Engineer: The starting design is a 94-residue helical minibinder against a carboxymuconolactone decarboxylase-like domain-containing protein from Orbiliaceae.

Target sequence: MSDRFPPVSPATLTPEQKPIHDFLVDRILLHFQDTFTTRDENGALVGLFTHFLYLPLSVVSGYAANYKALGDISSFPLKCREIAILTVGEHFGAPYELYSHSRVAKQAGLSDNQVRDILEGRLPSEGTEQEILSWEMARELIGAGGAFKKGQLSESLWNRGEKAFGKEGLGALIHYIGFYAYTCIILNAGAILVPQGEKIWPMSRKSTMPI

Starting binder: SEEEDRADEALLAELLERLRASTDPIERSELSGYRFLLIAWMGGNAWPVLDERSGSWSPEAREALAEFRDKVDNGSAREILEAHKRWMAAVAES

Co-folded model of the target and the binder:
Amino acid sequence: MSDRFPPVSPATLTPEQKPIHDFLVDRILLHFQDTFTTRDENGALVGLFTHFLYLPLSVVSGYAANYKALGDISSFPLKCREIAILTVGEHFGAPYELYSHSRVAKQAGLSDNQVRDILEGRLPSEGTEQEILSWEMARELIGAGGAFKKGQLSESLWNRGEKAFGKEGLGALIHYIGFYAYTCIILNAGAILVPQGEKIWPMSRKSTMPI
Amino acid sequence: SEEEDRADEALLAELLERLRASTDPIERSELSGYRFLLIAWMGGNAWPVLDERSGSWSPEAREALAEFRDKVDNGSAREILEAHKRWMAAVAES
Repeated sequence: MSDRFPPVSPATLTPEQKPIHDFLVDRILLHFQDTFTTRDENGALVGLFTHFLYLPLSVVSGYAANYKALGDISSFPLKCREIAILTVGEHFGAPYELYSHSRVAKQAGLSDNQVRDILEGRLPSEGTEQEILSWEMARELIGAGGAFKKGQLSESLWNRGEKAFGKEGLGALIHYIGFYAYTCIILNAGAILVPQGEKIWPMSRKSTMPI
Repeated sequence: SEEEDRADEALLAELLERLRASTDPIERSELSGYRFLLIAWMGGNAWPVLDERSGSWSPEAREALAEFRDKVDNGSAREILEAHKRWMAAVAES
């Protein structure tokens, strides 16, 4: 467990911290309470959300508003969202993002094989064109692909993306990639790990065979 | 969803009533912070609730709300926060 942004017990929240804590729980974290660990045994925030208690309310306000605004783009497919998030998480090696979103991705309809593919740095099998593009665009934009690895997007991938998603859907995809790269940087800066007793990979580890 | 929007609207209305009734400075600070976050979360959906509920407020409180709305649209983050604080003070005195 990292000491960079220590958990804050609900009993010790300042009047400035309490609305931040309560708001994040009420509007974001309760939705996920049965999907992954968002609070420790004392009720303190864990993962991404702990560090917000050390920041001014206006920073939290901007994060939460953007989180909701992106989620409200209903035309952008939920599976594409989770593919992009996991692809970014795999690149940055952010354990909490991979832990939480491997589970959210399953709820969004990704198969065990698709989650495994992404976590191992591969294109998800049997994806639609939009789903394939979500993986490809995430990798190119974060600088994981191609010889230059600079995060510039090729004209070819741009054209495929616009055709498959339209301007709004493509914009949503790009914003999700950026938003979750931002969260990965925060998680890695805080040295945030998977919660005690949890694992990134939710599936059975049946195979030990080398290829 | 429409159900989630209605829940947010009801919560904002409840926060407004609790803030008008509260005389505890700590409680008022906590509720005010939550309201700020909720308004930002709701975006444009907050304004019809505020317009409906502010009809019975003092002229000073309505003017402070109008200033807050102007700063949300046109101001810096510092100006927004300061206008929100002035709005809080005006409601407390009504």

How does it sit?

Analyst: Mostly on its second helix. Binder L37 and W41 lie in a largely hydrophobic patch around target F23, with L37 reaching L57, V60 and S61, and W41 reaching R27, I28, A64, Y67 and K68. Binder Y34 hydrogen-bonds to target D26, and binder D8 forms a salt bridge with target R27. All structures and effects here come from prediction, so real binding may differ.

Engineer: What does E4R do?

Analyst: Predicted stability is essentially unchanged, so the baseline stays. The mutation reverses a charge on the binder's first helix, but neither side chain holds a steady contact with the target.

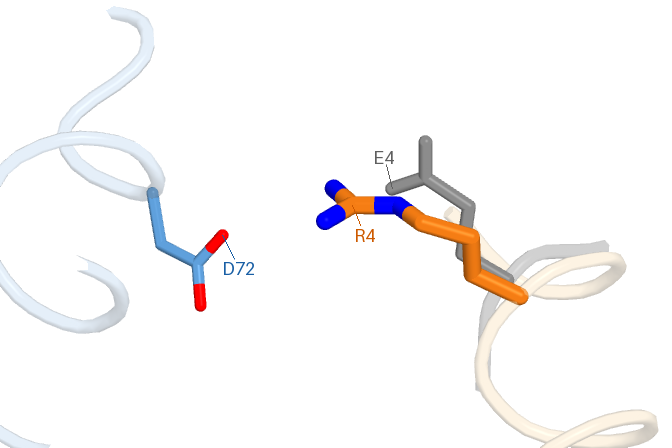
E4R beside target D72, with the old side chain gray, the new one orange and the target blue. In every panel, a dashed line is a polar contact in that particular model; the description keeps to bonds found in a majority of the models.

Engineer: And N45K, in the third helix?

Analyst: It is predicted to stabilize the complex and becomes the baseline. Neither asparagine nor lysine steadily touches the target, so the contacts leave the gain unexplained.

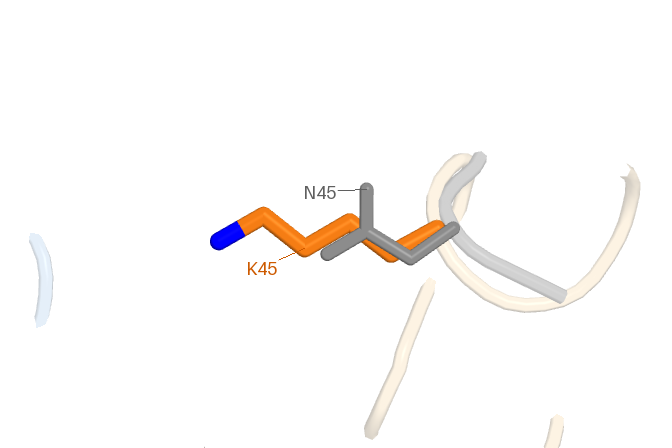
N45K, with no target residue near enough to draw.

Engineer: What about L37K?

Analyst: The complex is predicted to be greatly destabilized. Leucine nestles among target I20, F23, L57, V60 and S61, whereas the lysine variant has no reliable placement. Burying a charge among those mostly nonpolar side chains is probably too costly.

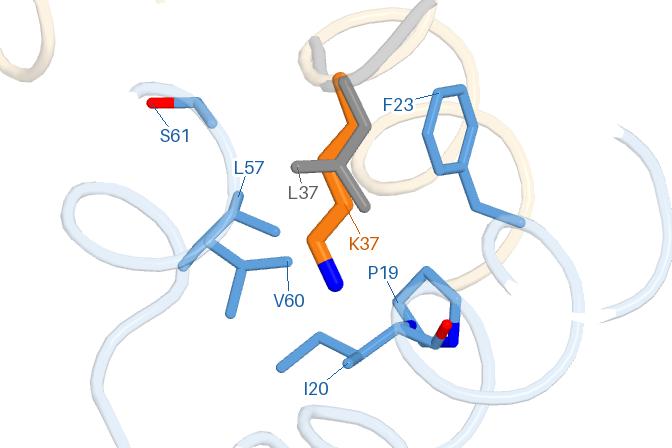
L37K overlaid on the earlier pose, among target I20, F23, L57, V60 and S61.

Engineer: How does A13V+V72A fare?

Analyst: The pair is predicted to stabilize the complex, and both are carried forward. These positions, in the first and fourth helices, have no steady target contact before or after. They might affect the binder's own packing, but their contributions cannot be separated.

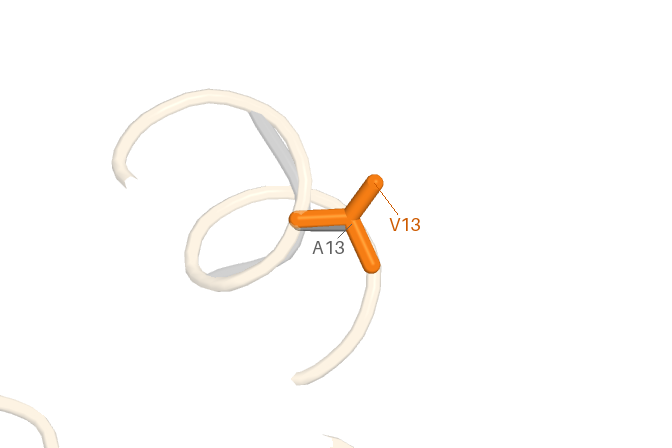
A13V, with no target residue within drawing range.

Engineer: Does E4R behave differently on this baseline?

Analyst: Again the prediction is neutral, and it is left out. The glutamate grazes target K68, while the arginine hydrogen-bonds to the backbone of target R27. An extra hydrogen bond need not bring a net gain.

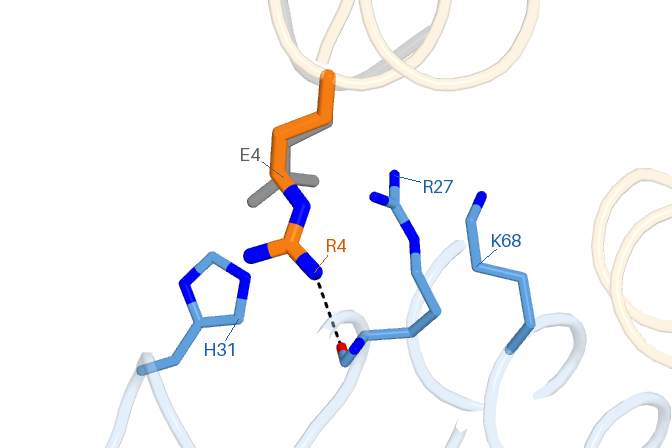
E4R near target R27, H31 and K68.

Engineer: What happens with I26Y+L38F?

Analyst: A large destabilization is predicted. Binder residue 26 rests against target P15 either way, and binder F38 adds target R27 to leucine's contact with F23. The larger rings may fit poorly, though the contacts show no clear cause.

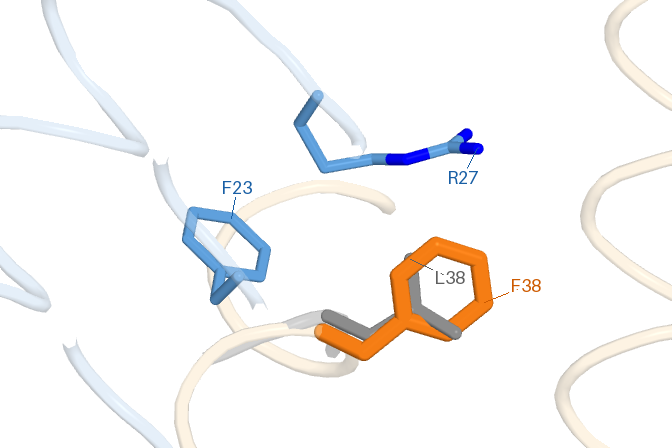
L38F beside target F23 and R27.

Engineer: And E30D+G33A+Y34H+L37E, all in the second helix?

Analyst: Together they are predicted to destabilize the complex severely. The binder shifts to a different pose, where its H34 hydrogen-bonds to the backbone of target G71 and F76, and its E37 pairs with target R81. A charge at 37 plausibly disfavors the original patch, although three other mutations accompany it.

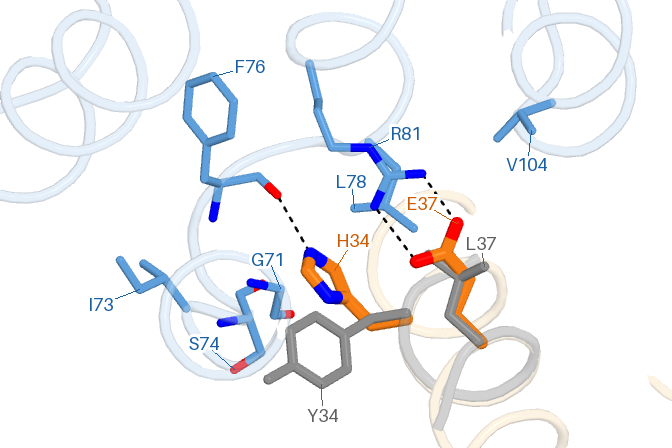
L37E and Y34H, with the old binder overlaid on the new pose, near target G71, F76, L78 and R81.

Engineer: What about E4P+E30Q+L38F+L81V?

Analyst: This variant is predicted to be far less stable in complex. Binder Q30 keeps glutamate's contacts with target P15, K18 and P19, V81 still skims target S58, and F38 again reaches target R27. Proline might disturb the first helix, and glutamine gives up a negative charge near target K18, but no single cause is isolated.

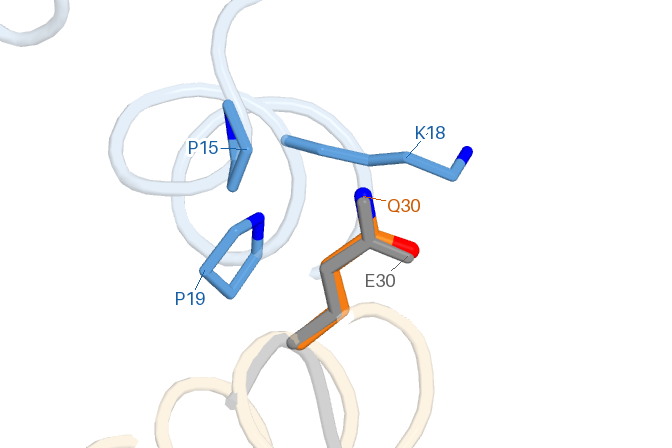
E30Q against target P15, K18 and P19.

Engineer: How about E4R+Y34R+I80T+H84S?

Analyst: The set is predicted to stabilize the complex and becomes the baseline. Binder R34 lies against target P19 and D22, giving up tyrosine's contacts with F23 and D26; its positive charge may suit that acidic edge. Binder R4 brushes target H31, while T80 and S84 make no steady contact. Binder A77 and L81 now meet target S58 and L57 respectively, and L38 loosens from target F23. No mutation can take the credit alone.

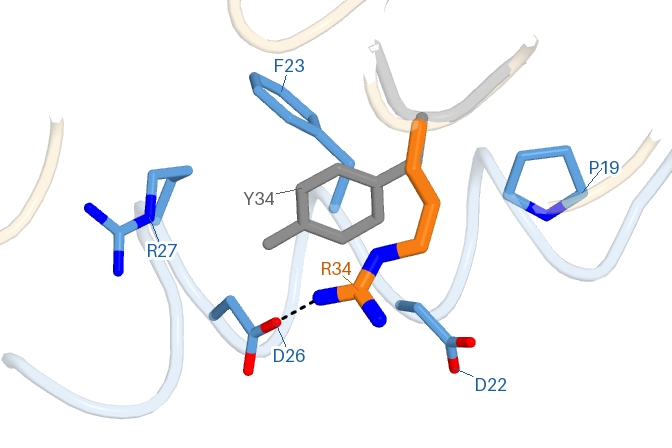
Y34R near target P19, D22, F23, D26 and R27.

Engineer: What does V13R+I26E+E30A+R34Q give?

Analyst: It is predicted to destabilize the complex markedly. Binder E26 loses target P15, and A30 keeps only target K18. Binder Q34 hydrogen-bonds to target D26, and R13 stays out of contact. Reduced packing around the target's prolines, along with lost contacts at its L57, S58 and S61, may outweigh the added bond.

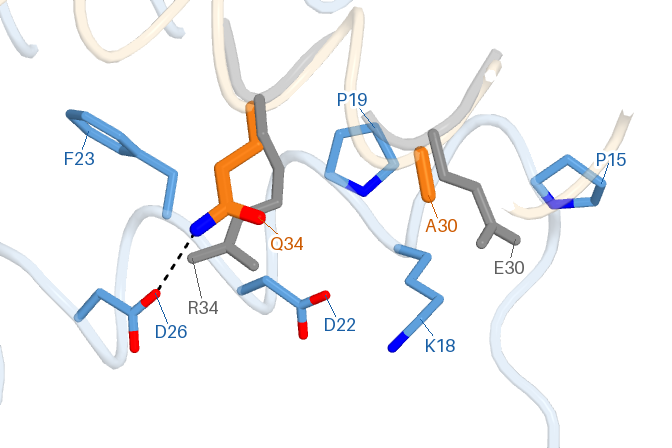
R34Q and E30A near target P15, K18, P19, D22, F23 and D26.

Engineer: And L37V+L38F?

Analyst: Predicted stability drops sharply, and no dependable pose emerges. Valine is hydrophobic but shorter and branched near the backbone, so it may underfill leucine's place between target F23 and V60. Phenylalanine at 38 could also contribute.

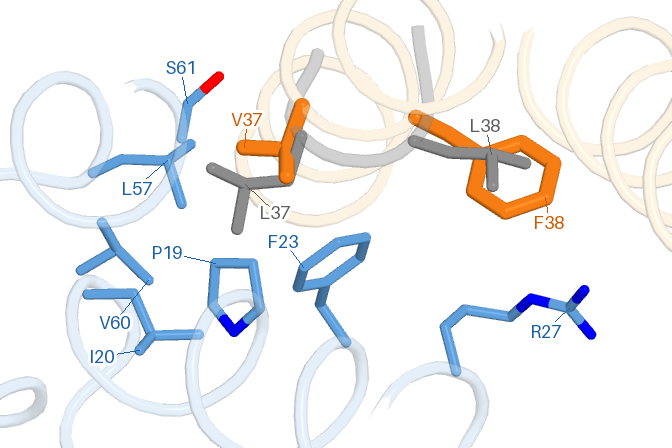
L37V and L38F near target I20, F23, R27, L57 and V60.

Engineer: What about D8E+R34Y+L37Y+L38M?

Analyst: These are predicted to destabilize the complex heavily, leaving its arrangement uncertain. Tyrosine at 34 is compatible with earlier baselines, so suspicion falls more on the bulky tyrosine at 37. Lengthening binder D8, the partner of target R27, or replacing binder L38 may matter too.

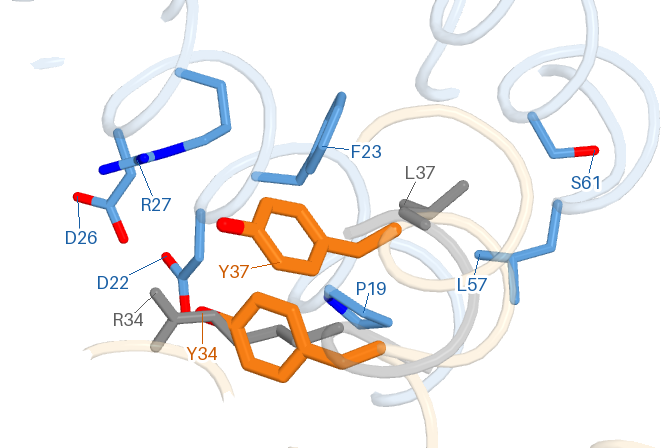
L37Y and R34Y overlaid on the earlier pose, near target D22, F23, D26, L57 and S61.

Engineer: How does E30D+G33A+R34L+R78D compare?

Analyst: A strong destabilization is predicted. Binder D30 loses glutamate's packing and sits near target D22, where like charges probably repel, while L34 removes a positive charge from that neighborhood. Binder A33 and L34 touch target P19, and D78 hydrogen-bonds to target S58, but contacts with target P15 and I20 disappear.

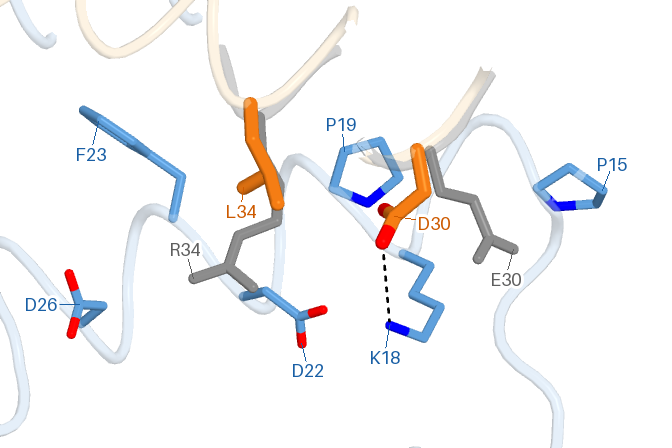
E30D and R34L near target P15, K18, P19, D22 and F23.

Engineer: And A77H on its own?

Analyst: It is predicted to destabilize the complex. Alanine in the fifth helix sits against target S58, whereas histidine only grazes S58, S61 and G62, and binder L81 loses target L57. The ring may be too large to let this helix lie close.

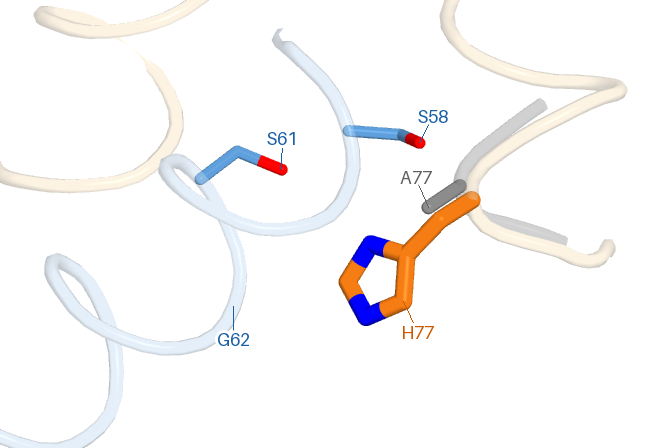
A77H beside target S58, S61 and G62.

Engineer: What about L11Y+E30N?

Analyst: The complex comes out less stable in the prediction. Binder Y11 and N30 gain hydrogen bonds to target D26 and D22 respectively. However, position 30 leaves target P15, K18 and P19, and binder I26, W41 and A77 lose target P15, R27 and S58 respectively. The bonds apparently do not repay the lost packing.

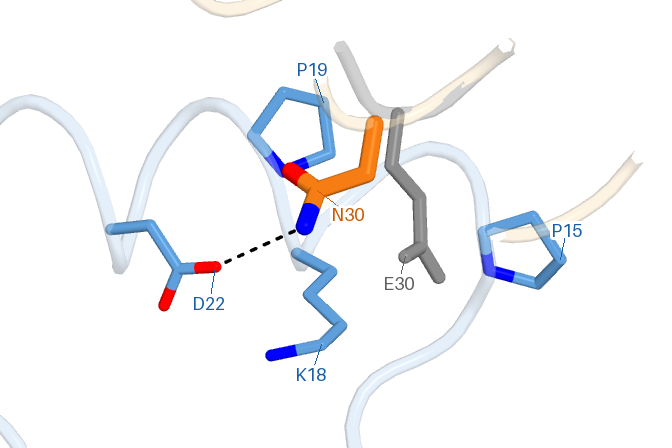
E30N near target P15, K18, P19 and D22.

Engineer: Which design comes out best overall?

Analyst: The one carrying E4R+A13V+Y34R+N45K+V72A+I80T+H84S. It is predicted to form a far more stable complex than the start, with a confidently modelled interface, even though its K45 lies near the like-charged target K68.

Final binder: SEERDRADEALLVELLERLRASTDPIERSELSGRRFLLIAWMGGKAWPVLDERSGSWSPEAREALAEFRDKADNGSARETLEASKRWMAAVAES

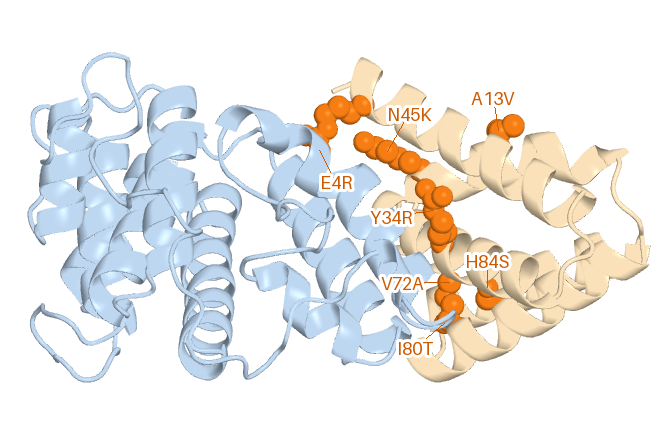
The final complex, with the target pale blue, the binder pale orange and side chains differing from the start as orange spheres.

Engineer: So what does this target want from a binder?

Analyst: The predictions favor a helix with leucine at 37 filling the patch formed by target I20, F23, L57 and V60. Beside it, binder W41 covers target F23, I28 and Y67, and F36 covers target L57 and S61, though neither is varied here. At the rim they favor binder I26 on target P15, E30 along target K18 and P19, D8 paired with target R27, and a small residue at 77 against target S58. Arginine at 34 appears to suit target D22, though it arrives with other mutations.

They disfavor lysine at 37, histidine at 77, and trading packing for hydrogen bonds. Every variant that replaces binder L37 or E30, or introduces F38, also fares worse, although the E30 and F38 evidence comes only from combinations.